# An antibody Fv against the putative adenylate kinase of Methanosarcina mazei

The binder covers a largely helical surface of the putative adenylate kinase from Methanosarcina mazei. The heavy chain sits over the end of a helix, where acidic and aromatic side chains lead into a loop. The light chain lies across a neighbouring stretch of aliphatic and polar residues and reaches nearby loops and strands.

Target sequence: MLIGLTGTPGTGKTSVSKLLEKRRGWKVVYLNDLIKEEHLYSEVDEERDSVIADMELIRERLSGILEEEKGQHAEKAKVNGEEKENITIIESHLAHYITDIVIVLRAYPPELKKRLEKRGYSEEKINENAEAESIDLILAEAFEWCKKVFEVNTTGRTAEETLGDVEKIIDYILAGKENELQEYIPGSLDWIDSVP

Starting Fv: VH: EVQLVQSGAEVKKPGASVKVSCKASGYTFLDYSMHWVRQAPGQGLEWIGMINPGNDYTRYNEKFKGRATLTADTSTSTAYLELSSLRSEDTAVYYCARIGRYTPLDYWGQGTLVTVSS VL: DIVMTQSPDSLAVSLGERATINCKSSQSVLWSSSNKNDLAWYQQKPGQPPKLLIYWASTRESGVPDRFSGSGSGTDFTLTISSLQAEDVAVYYCQQYWSLRTFGQGTKVEIK

Modelled complex:
């Protein structure tokens, strides 16, 4: 089973994903790293020091990773106490283009700006990401592309607190109880006025 | 082969409603969102809104919010646009168009002419 | 709302010559983290629905001839037809899908 962990850069996807690996032993694919390391892109933008992702190459590579996981996850299933379902987390702000089930991390845009400043992002990139978050860009795209969408607000919260919400969502999905997850149904956050 | 087949032309009076159908075939209906776009005679394209049949999520162009209703019937693989309180400026060809997995509107219906005349 | 402005409104080009259509958005449609521009180009022939040509500003849709190319980033985009063919007579639309969907007003391309 593929579950996407998506959100604007700076919403805590990487921190939560590392904690999930440590605490639950679930496989996490860090998609941005995979794209660069395995050249899953169509061209390089030298001016922005970035790549243009190739979604066909990405989907093909992920299919291969899932086949490897099926053969190698007997130990992981034993650790989780579940043998019939392998979990793979796709961590990326692109994850909602790939998975049918997605958890969208959200952050108040002024707080997002502060987080991105600490990571050394340029002012231009910080403003772009804060604007994207203020207009619900990833959340709206997730609703367009995915069958199941869950929203977790990370504003003013630790990675451990966010981890608890993400673990609950995934546990409910595994139990077939995702319809009981009313508190994670999207639509309550509106930050459009938070960015000039 | 992906196909989107729309219902036939409609003639309506101002203040009436119209419901246009779009029957999908050649793909898994639940896996792709359906968009609606209109084109007034001699004019450009105007996005109306979208529905994801997989989760029933809808989103509308603000111009049509309150008048447009998008629905989907998964048992027949058919999407619907209902537009109420019709005016003469609603005279247009109405298209359904599917979003691709990571591409914008990759397959379009043949269009449905809706004429609103007083 | 993101306004899409095309230029020119119409263009007459001889067979085999280059056609160039410009599109400008009122706001950036670049997702800088993925270097992805949420911009598409469509071709519409008389009496037909639009047909997708280009997405992500520069990626050709399957089955689109390589004489069609897209370029640009952020707010300024170009569709180029390197050697115009008779079947390329159409109206061309740019579209942003960064926030909702809005289309340019269209550019009519004619032969000579």
């Amino acid at each position: 089973m593929l579950i996407g962990l998506t959100g604007t850069p700076g919403t805590g996807k990487t921190s939560v994903s590392k904690l999930l690996e440590k605490r639950r032993g679930w496989k996490v694919v860090y998609l941005n790293d995979l794209i660069k390391e395995e050249h899953l892109y169509s061209e390089v933008d030298e001016e922005r020091d970035s790549v243009i992702a190739d979604m066909e190459l990405i989907r093909e590579r992920l299919s291969g990773i899932l086949e490897e996981e099926k053969g190698q996850h007997a130990e992981k299933a034993k650790v989780n106490g579940e043998e019939k379902e392998n979990i793979t987390i796709i961590e990326s702000h692109l994850a909602h283009y790939i998975t049918d089930i997605v958890i969208v991390l959200r952050a108040y845009p002024p707080e997002l700006k502060k987080r991105l400043e600490k990571r050394g992002y340029s002012e231009e990139k910080i403003n772009e990401n804060a604007e994207a978050e203020s207009i619900d860009l990833i959340l709206a795209e997730a609703f367009e592309w995915c069958k199941k969408v869950f929203e977790v607000n990370t504003t003013g919260r630790t990675a451990e607190e966010t981890l608890g919400d993400v673990e609950k969502i995934i546990d409910y999905i595994l139990a077939g109880k995702e319809n009981e997850l009313q508190e994670y149904i999207p639509g309550s956050l509106d930050w459009i006025d938070s960015v000039p | 082969e992906v196909q989107l087949v729309q219902s036939g032309a409609e003639v309506k009076k101002p203040g009436a409603s119209v419901k246009v159908s779009c029957k999908a075939s050649g793909y898994t209906f639940l896996d792709y969102s359906m968009h609606w776009v209109r084109q007034a005679p001699g004019q450009g394209l105007e996005w109306i809104g979208m529905i994801n049949p997989g989760n029933d999520y809808t989103r509308y162009n603000e111009k049509f919010k309150g008048r447009a209703t998008l629905t989907a019937d998964t048992s027949t693989s058919t999407a619907y646009l209902e537009l109420s309180s019709l005016r003469s400026e609603d005279t247009a060809v109405y298209y359904c168009a599917r979003i691709g997995r990571y591409t914008p509107l990759d397959y379009w219906g043949q269009g449905t002419l809706v004429t609103v005349s007083s | 709302d993101i306004v899409m402005t095309q230029s020119p409104d119409s263009l007459a080009v001889s067979l085999g010559e280059r056609a160039t259509i410009n599109c400008k958005s009122s706001q950036s449609v670049l997702w800088s983290s993925s270097n992805k521009n949420d911009l598409a180009w469509y071709q519409q022939k008389p009496g037909q629905p639009p047909k997708l040509l280009i997405y992500w500003a520069s990626t050709r849709e399957s089955g689109v001839p390589d004489r069609f190319s897209g370029s640009g980033s952020g707010t300024d985009f170009t569709l180029t037809i390197s050697s115009l063919q008779a079947e390329d007579v159409a109206v061309y639309y740019c579209q942003q899908y960064w926030s909702l969907r809005t289309f340019g007003q269209g550019t009519k391309v004619e032969i000579k």

All structures and outcomes here are computed predictions, and none has been confirmed by experiment. Binder residues carry the prefix H: or L: for the heavy or light chain, while target residues have no prefix. Numbering is sequential along each chain and follows no antibody scheme. Each variant is made from and compared with the reference, the best design up to that point.

## The helix end around E144 and W145

The complex with H:H35Y, a replacement in CDR-H1, is predicted to be about as tight as the starting one. The histidine only grazes E144, whereas the longer tyrosine hydrogen-bonds to it, and the backbone of L:S32 gains a bond to E128. The new bonds bring no clear benefit, perhaps because they only repay the cost of taking polar groups out of water. The starting design remains the reference.

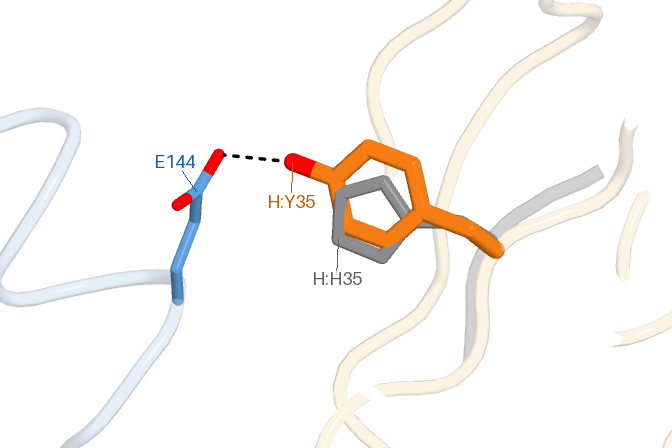
H:H35Y beside target E144, with the old side chain in gray, the new one in orange and the target in blue. Throughout, dashed lines are the polar contacts of just the one model drawn; the text follows the consensus of the predictions, so the two can differ.

Following H:I99E in CDR-H3, the complex shows severely impaired predicted binding. The isoleucine rests against E144 and W145, and with glutamate there the binder cannot be placed reliably. A likely reason is that a nonpolar contact gives way to a negative charge right beside E144. The replacement is dropped.

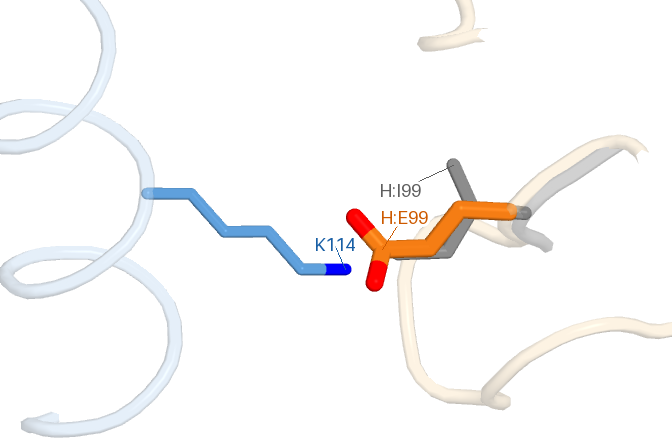
H:I99E with target K114, the old binder superimposed on the new pose.

With the reference as the baseline, H:I99H raises predicted affinity. The histidine keeps the contact with W145 and gives up the one with E144. Around it, H:N52 settles against E144 and H:R101 against W145, although H:S33 loses its hydrogen bond to the E144 backbone. A flat, mostly uncharged ring may suit the tryptophan better than isoleucine does, without the repulsion expected of glutamate. H:I99H is carried forward.

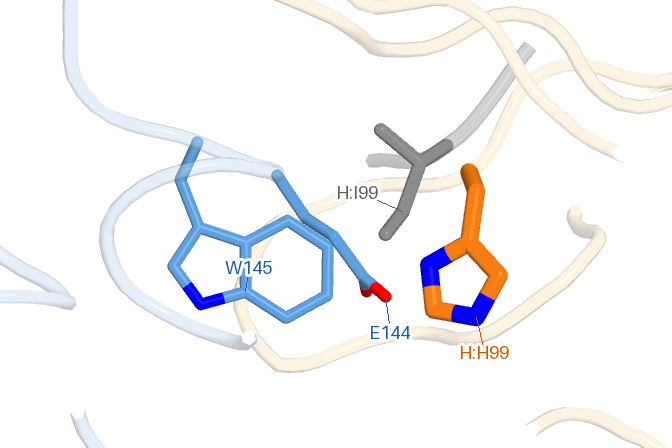
H:I99H with target E144 and W145.

H:L30Q in CDR-H1 is predicted to be an affinity-neutral change. Leucine and glutamine both merely brush K147, so this peripheral side chain probably contributes little. Elsewhere, the light chain gains hydrogen bonds to H93, S50 and R48, while some packing against E144, W145 and H93 is lost. The reference keeps its leucine.

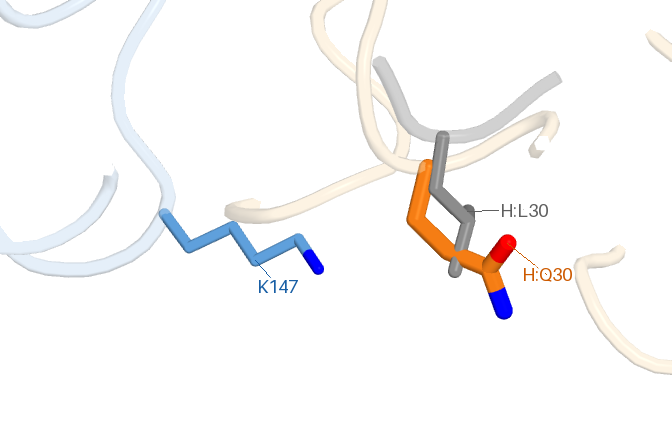
H:L30Q with target K147.

The modelled complex bearing L:R101Y in CDR-L3 is likely no tighter or looser than the reference. The arginine forms a salt bridge with E144, and the tyrosine instead lies against that glutamate and hydrogen-bonds to it. The heavy chain meanwhile trades some packing for hydrogen bonds at E144 and W145. A neutral donor seems able to stand in for the positive charge, but the reference retains L:R101.

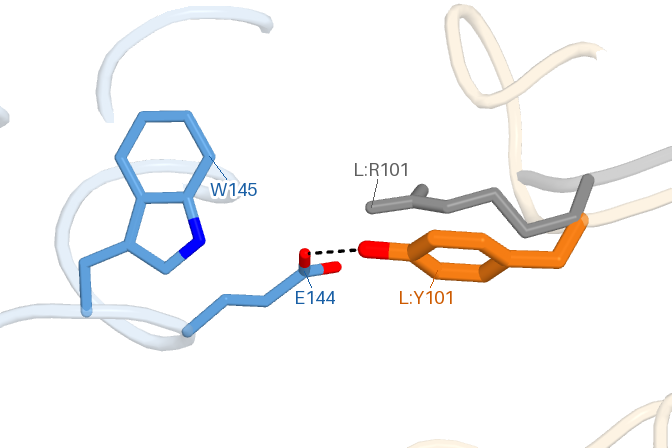
L:R101Y with target E144 and W145.

Following H:M50Y in CDR-H2, the complex shows improved predicted binding. Both side chains lie against E144, and the difference appears in their neighbours: H:S33 now touches and hydrogen-bonds to E144, and H:H35 bonds to it as well. The rigid ring may hold the glutamate among these donors better than flexible methionine can, outweighing a lost contact between L:W56 and M55. This variant becomes the reference.

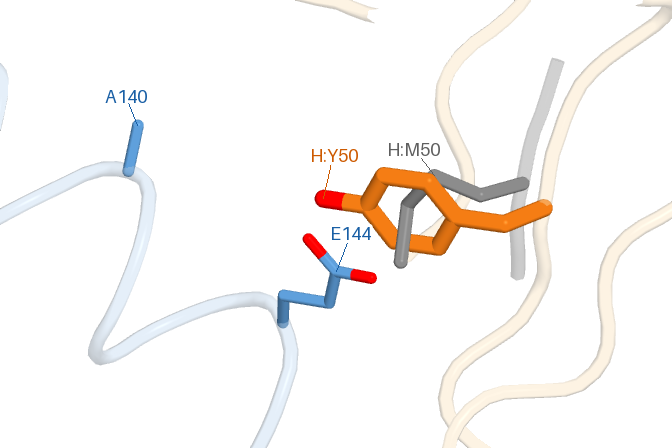
H:M50Y with target A140 and E144.

## The L137 patch and the adjoining heavy-chain site

Relative to that reference, H:Y50S + L:W98I lowers predicted affinity. The serine hardly reaches E144, which the tyrosine lay against. In CDR-L3, the tryptophan spans I135 and L137, but isoleucine meets only L137. CDR-H3 also loses contacts with H96, Y97 and R59. Both replacements swap an aromatic ring for something smaller, so reduced packing is a plausible cause, though their shares cannot be separated. Neither is kept.

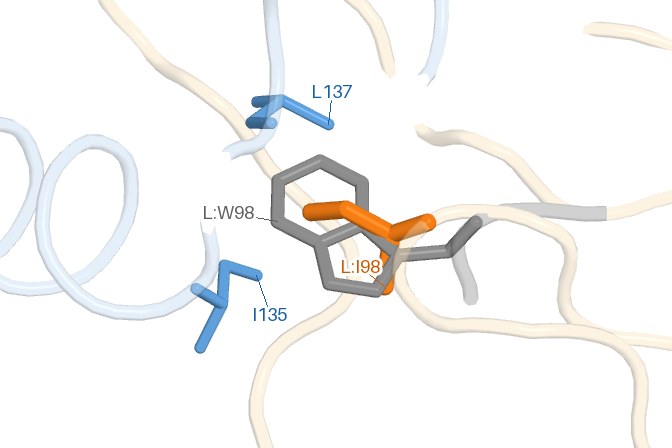
L:W98I with target I135 and L137.

The H:D31W + L:W31R variant is predicted to be a strongly affinity-reducing change. In the reference, H:D31 in CDR-H1 forms a salt bridge with K147, though it also lies near the like charge of D100. L:W31 in CDR-L1 nestles among T8, H93, A132, L137 and I138 and hydrogen-bonds to N129. The variant has no dependable bound structure. Removing the salt bridge, putting a charge into a largely nonpolar patch, or both could be responsible, and the reference stands.

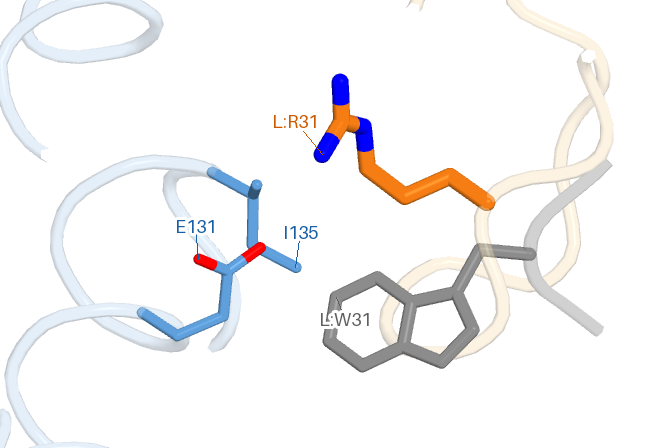
L:W31R with target E131 and I135, the old binder superimposed on the new pose.

The complex with H:H35V + H:Y50K is expected to be far looser than with the reference. The pair removes the histidine that hydrogen-bonds to E144 and the ring that lies against it. Lysine might seem a natural partner for glutamate, yet no trustworthy pose emerges, so there are no new contacts to interpret. The site may depend more on shape and donor placement than on charge alone. Both replacements are discarded.

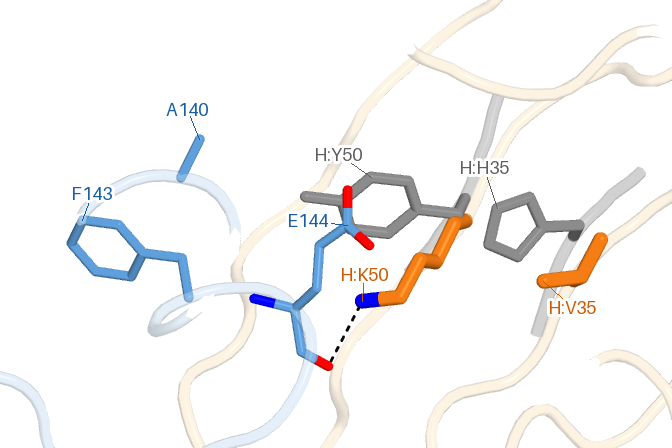
H:H35V + H:Y50K with target A140, F143 and E144.

Following L:W31Y + L:S34H + L:W98Y, computed binding improves. L:Y31 keeps the contacts with A132 and L137 and the hydrogen bond to N129, leaving T8, H93 and I138 to lean on E128 and N129. Also in CDR-L1, where L:S34 only skims H93 and L94, histidine fits against H93, L94 and Y97 and bonds to the H93 backbone. L:Y98 covers I135 and L137 as the tryptophan does, and L:N35 gains hydrogen bonds to S50 and the V51 backbone.

The histidine may fill space that serine leaves empty while the tyrosines preserve aromatic cover, but no replacement can be credited alone. All three enter the reference.

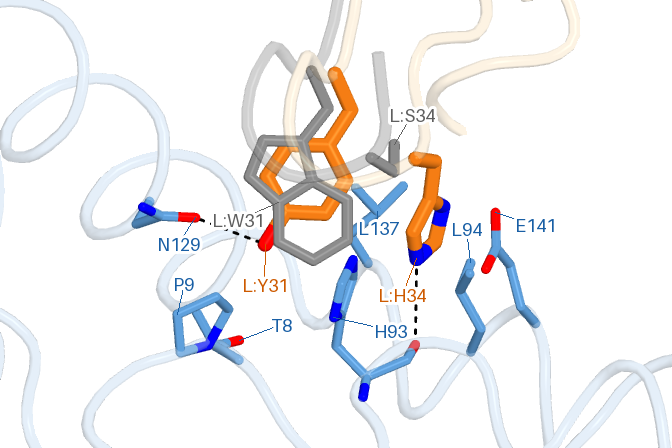
L:W31Y + L:S34H with target T8, P9, H93, L94, N129, L137 and E141.

## The charged residues from E124 to K147

With the updated reference as the baseline, H:S33H + L:D38W sharply lowers predicted affinity. H:S33 in CDR-H1 sits against E144 and hydrogen-bonds to it, while L:D38 in CDR-L1 lies near the like charge of E141. Removing that aspartate should ease repulsion, but the variant cannot be positioned with confidence. Either larger side chain may be too bulky for its site. The reference is unchanged.

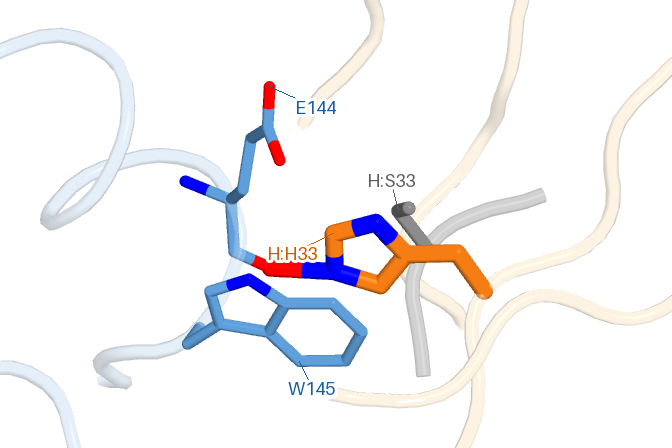
H:S33H with target E144 and W145.

H:L30T + L:D38Y is predicted to be an affinity-enhancing change. Threonine, like leucine, scarcely meets K147. The tyrosine replaces the like-charge pairing at E141 with a hydrogen bond and rests its ring on L137. Across the interface, H:S33 and the H:H99 backbone gain hydrogen bonds to W145, and H:H99 packs against it. These contacts and the neutral result for H:L30Q point toward L:D38Y, although no variant isolates it. Both replacements are carried forward.

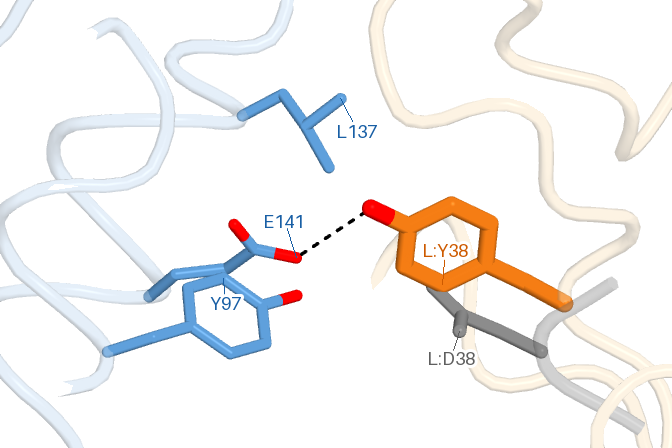
L:D38Y with target Y97, L137 and E141.

The modelled complex bearing L:S32R in CDR-L1 is likely looser than the reference. Serine hydrogen-bonds to E128 through both side chain and backbone. Arginine keeps the backbone bond and lies against E124 and E128, forming salt bridges with them, while L:N35 loses its contact with I52. These contacts look favorable overall and do not explain the result. Ordering and desolvating a long, charged side chain may cost more than the salt bridges return. L:S32 stays.

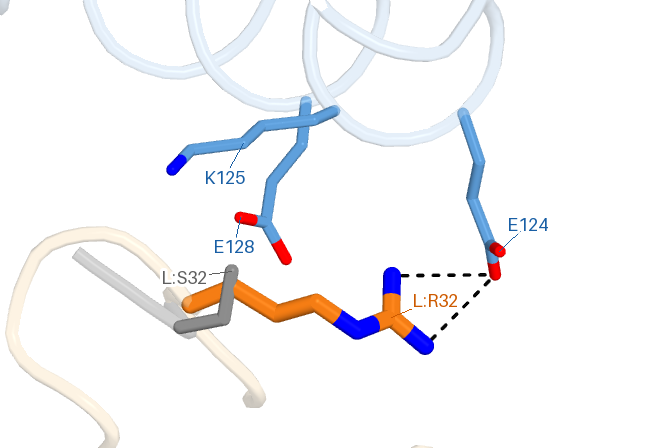
L:S32R with target E124, K125 and E128.

Following H:D31W + H:N52Q, the complex shows greatly impaired predicted binding. The tryptophan gives up the salt bridge to K147 and makes only glancing contact with D100, E144, W145 and K147. In CDR-H2, H:N52 hydrogen-bonds to the backbone of F143, E144 and C146. Glutamine, one methylene longer, still touches E144 but makes none of those bonds, and H:N55 loses its own bonds to F143 and C146.

New contacts, including a salt bridge from H:R59 to D136, do not compensate. The lost backbone bonds and the lost K147 pairing are both plausible causes, and neither replacement is kept.

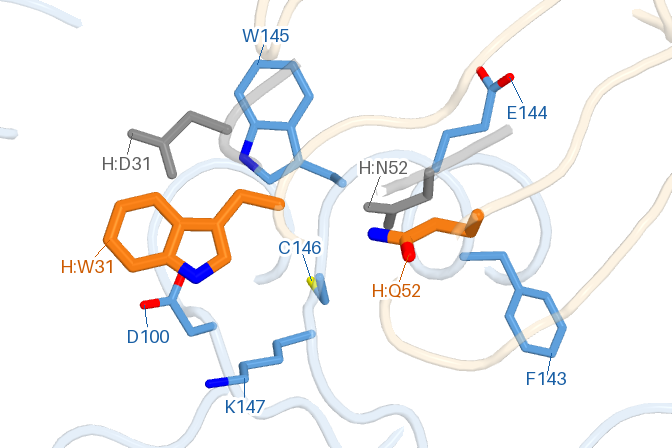
H:D31W + H:N52Q with target D100, F143, E144, W145, C146 and K147.

## The whole interface

The best design carries H:L30T + H:M50Y + H:I99H + L:W31Y + L:S34H + L:D38Y + L:W98Y. It is predicted to bind far better than the start, and its interface is modelled with confidence.

Final Fv: VH: EVQLVQSGAEVKKPGASVKVSCKASGYTFTDYSMHWVRQAPGQGLEWIGYINPGNDYTRYNEKFKGRATLTADTSTSTAYLELSSLRSEDTAVYYCARHGRYTPLDYWGQGTLVTVSS VL: DIVMTQSPDSLAVSLGERATINCKSSQSVLYSSHNKNYLAWYQQKPGQPPKLLIYWASTRESGVPDRFSGSGSGTDFTLTISSLQAEDVAVYYCQQYYSLRTFGQGTKVEIK

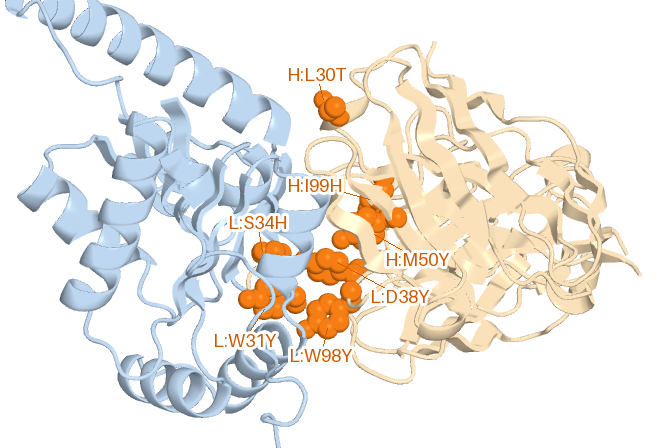
The whole final complex, with the target in pale blue, the binder in pale orange and the side chains that differ from the start as orange spheres.

At the helix end, the predictions favor surrounding E144 with hydrogen-bond donors at H:S33 and H:H35, an aromatic ring at H:Y50, and arginine or tyrosine at L:101. Histidine is the preferred residue of those tried at H:99, beside W145. The best design also keeps the short amides H:N52 and H:N55 on the target backbone, and pairs H:D31 with K147 and H:R101 with D100.

On the light-chain side, the predictions favor tyrosines at L:31, L:38 and L:98 around L137, with L:Y38 also bonding to E141, and histidine at L:34 against H93, L94 and Y97. These preferences come from combined replacements. Serine is favored over arginine at L:32, whereas the heavy chain's peripheral H:30 appears tolerant.

The predictions argue against an acid at H:99. On the less certain evidence of paired replacements, they also disfavor giving up the rings at H:35, H:50, L:31 and L:98 for small or positively charged side chains, enlarging H:D31, H:S33 or H:N52, and placing tryptophan at L:38. Although this surface is acidic, no variant that adds a lysine or arginine improves predicted binding, and the gains come with well-fitted rings that can both pack and hydrogen-bond.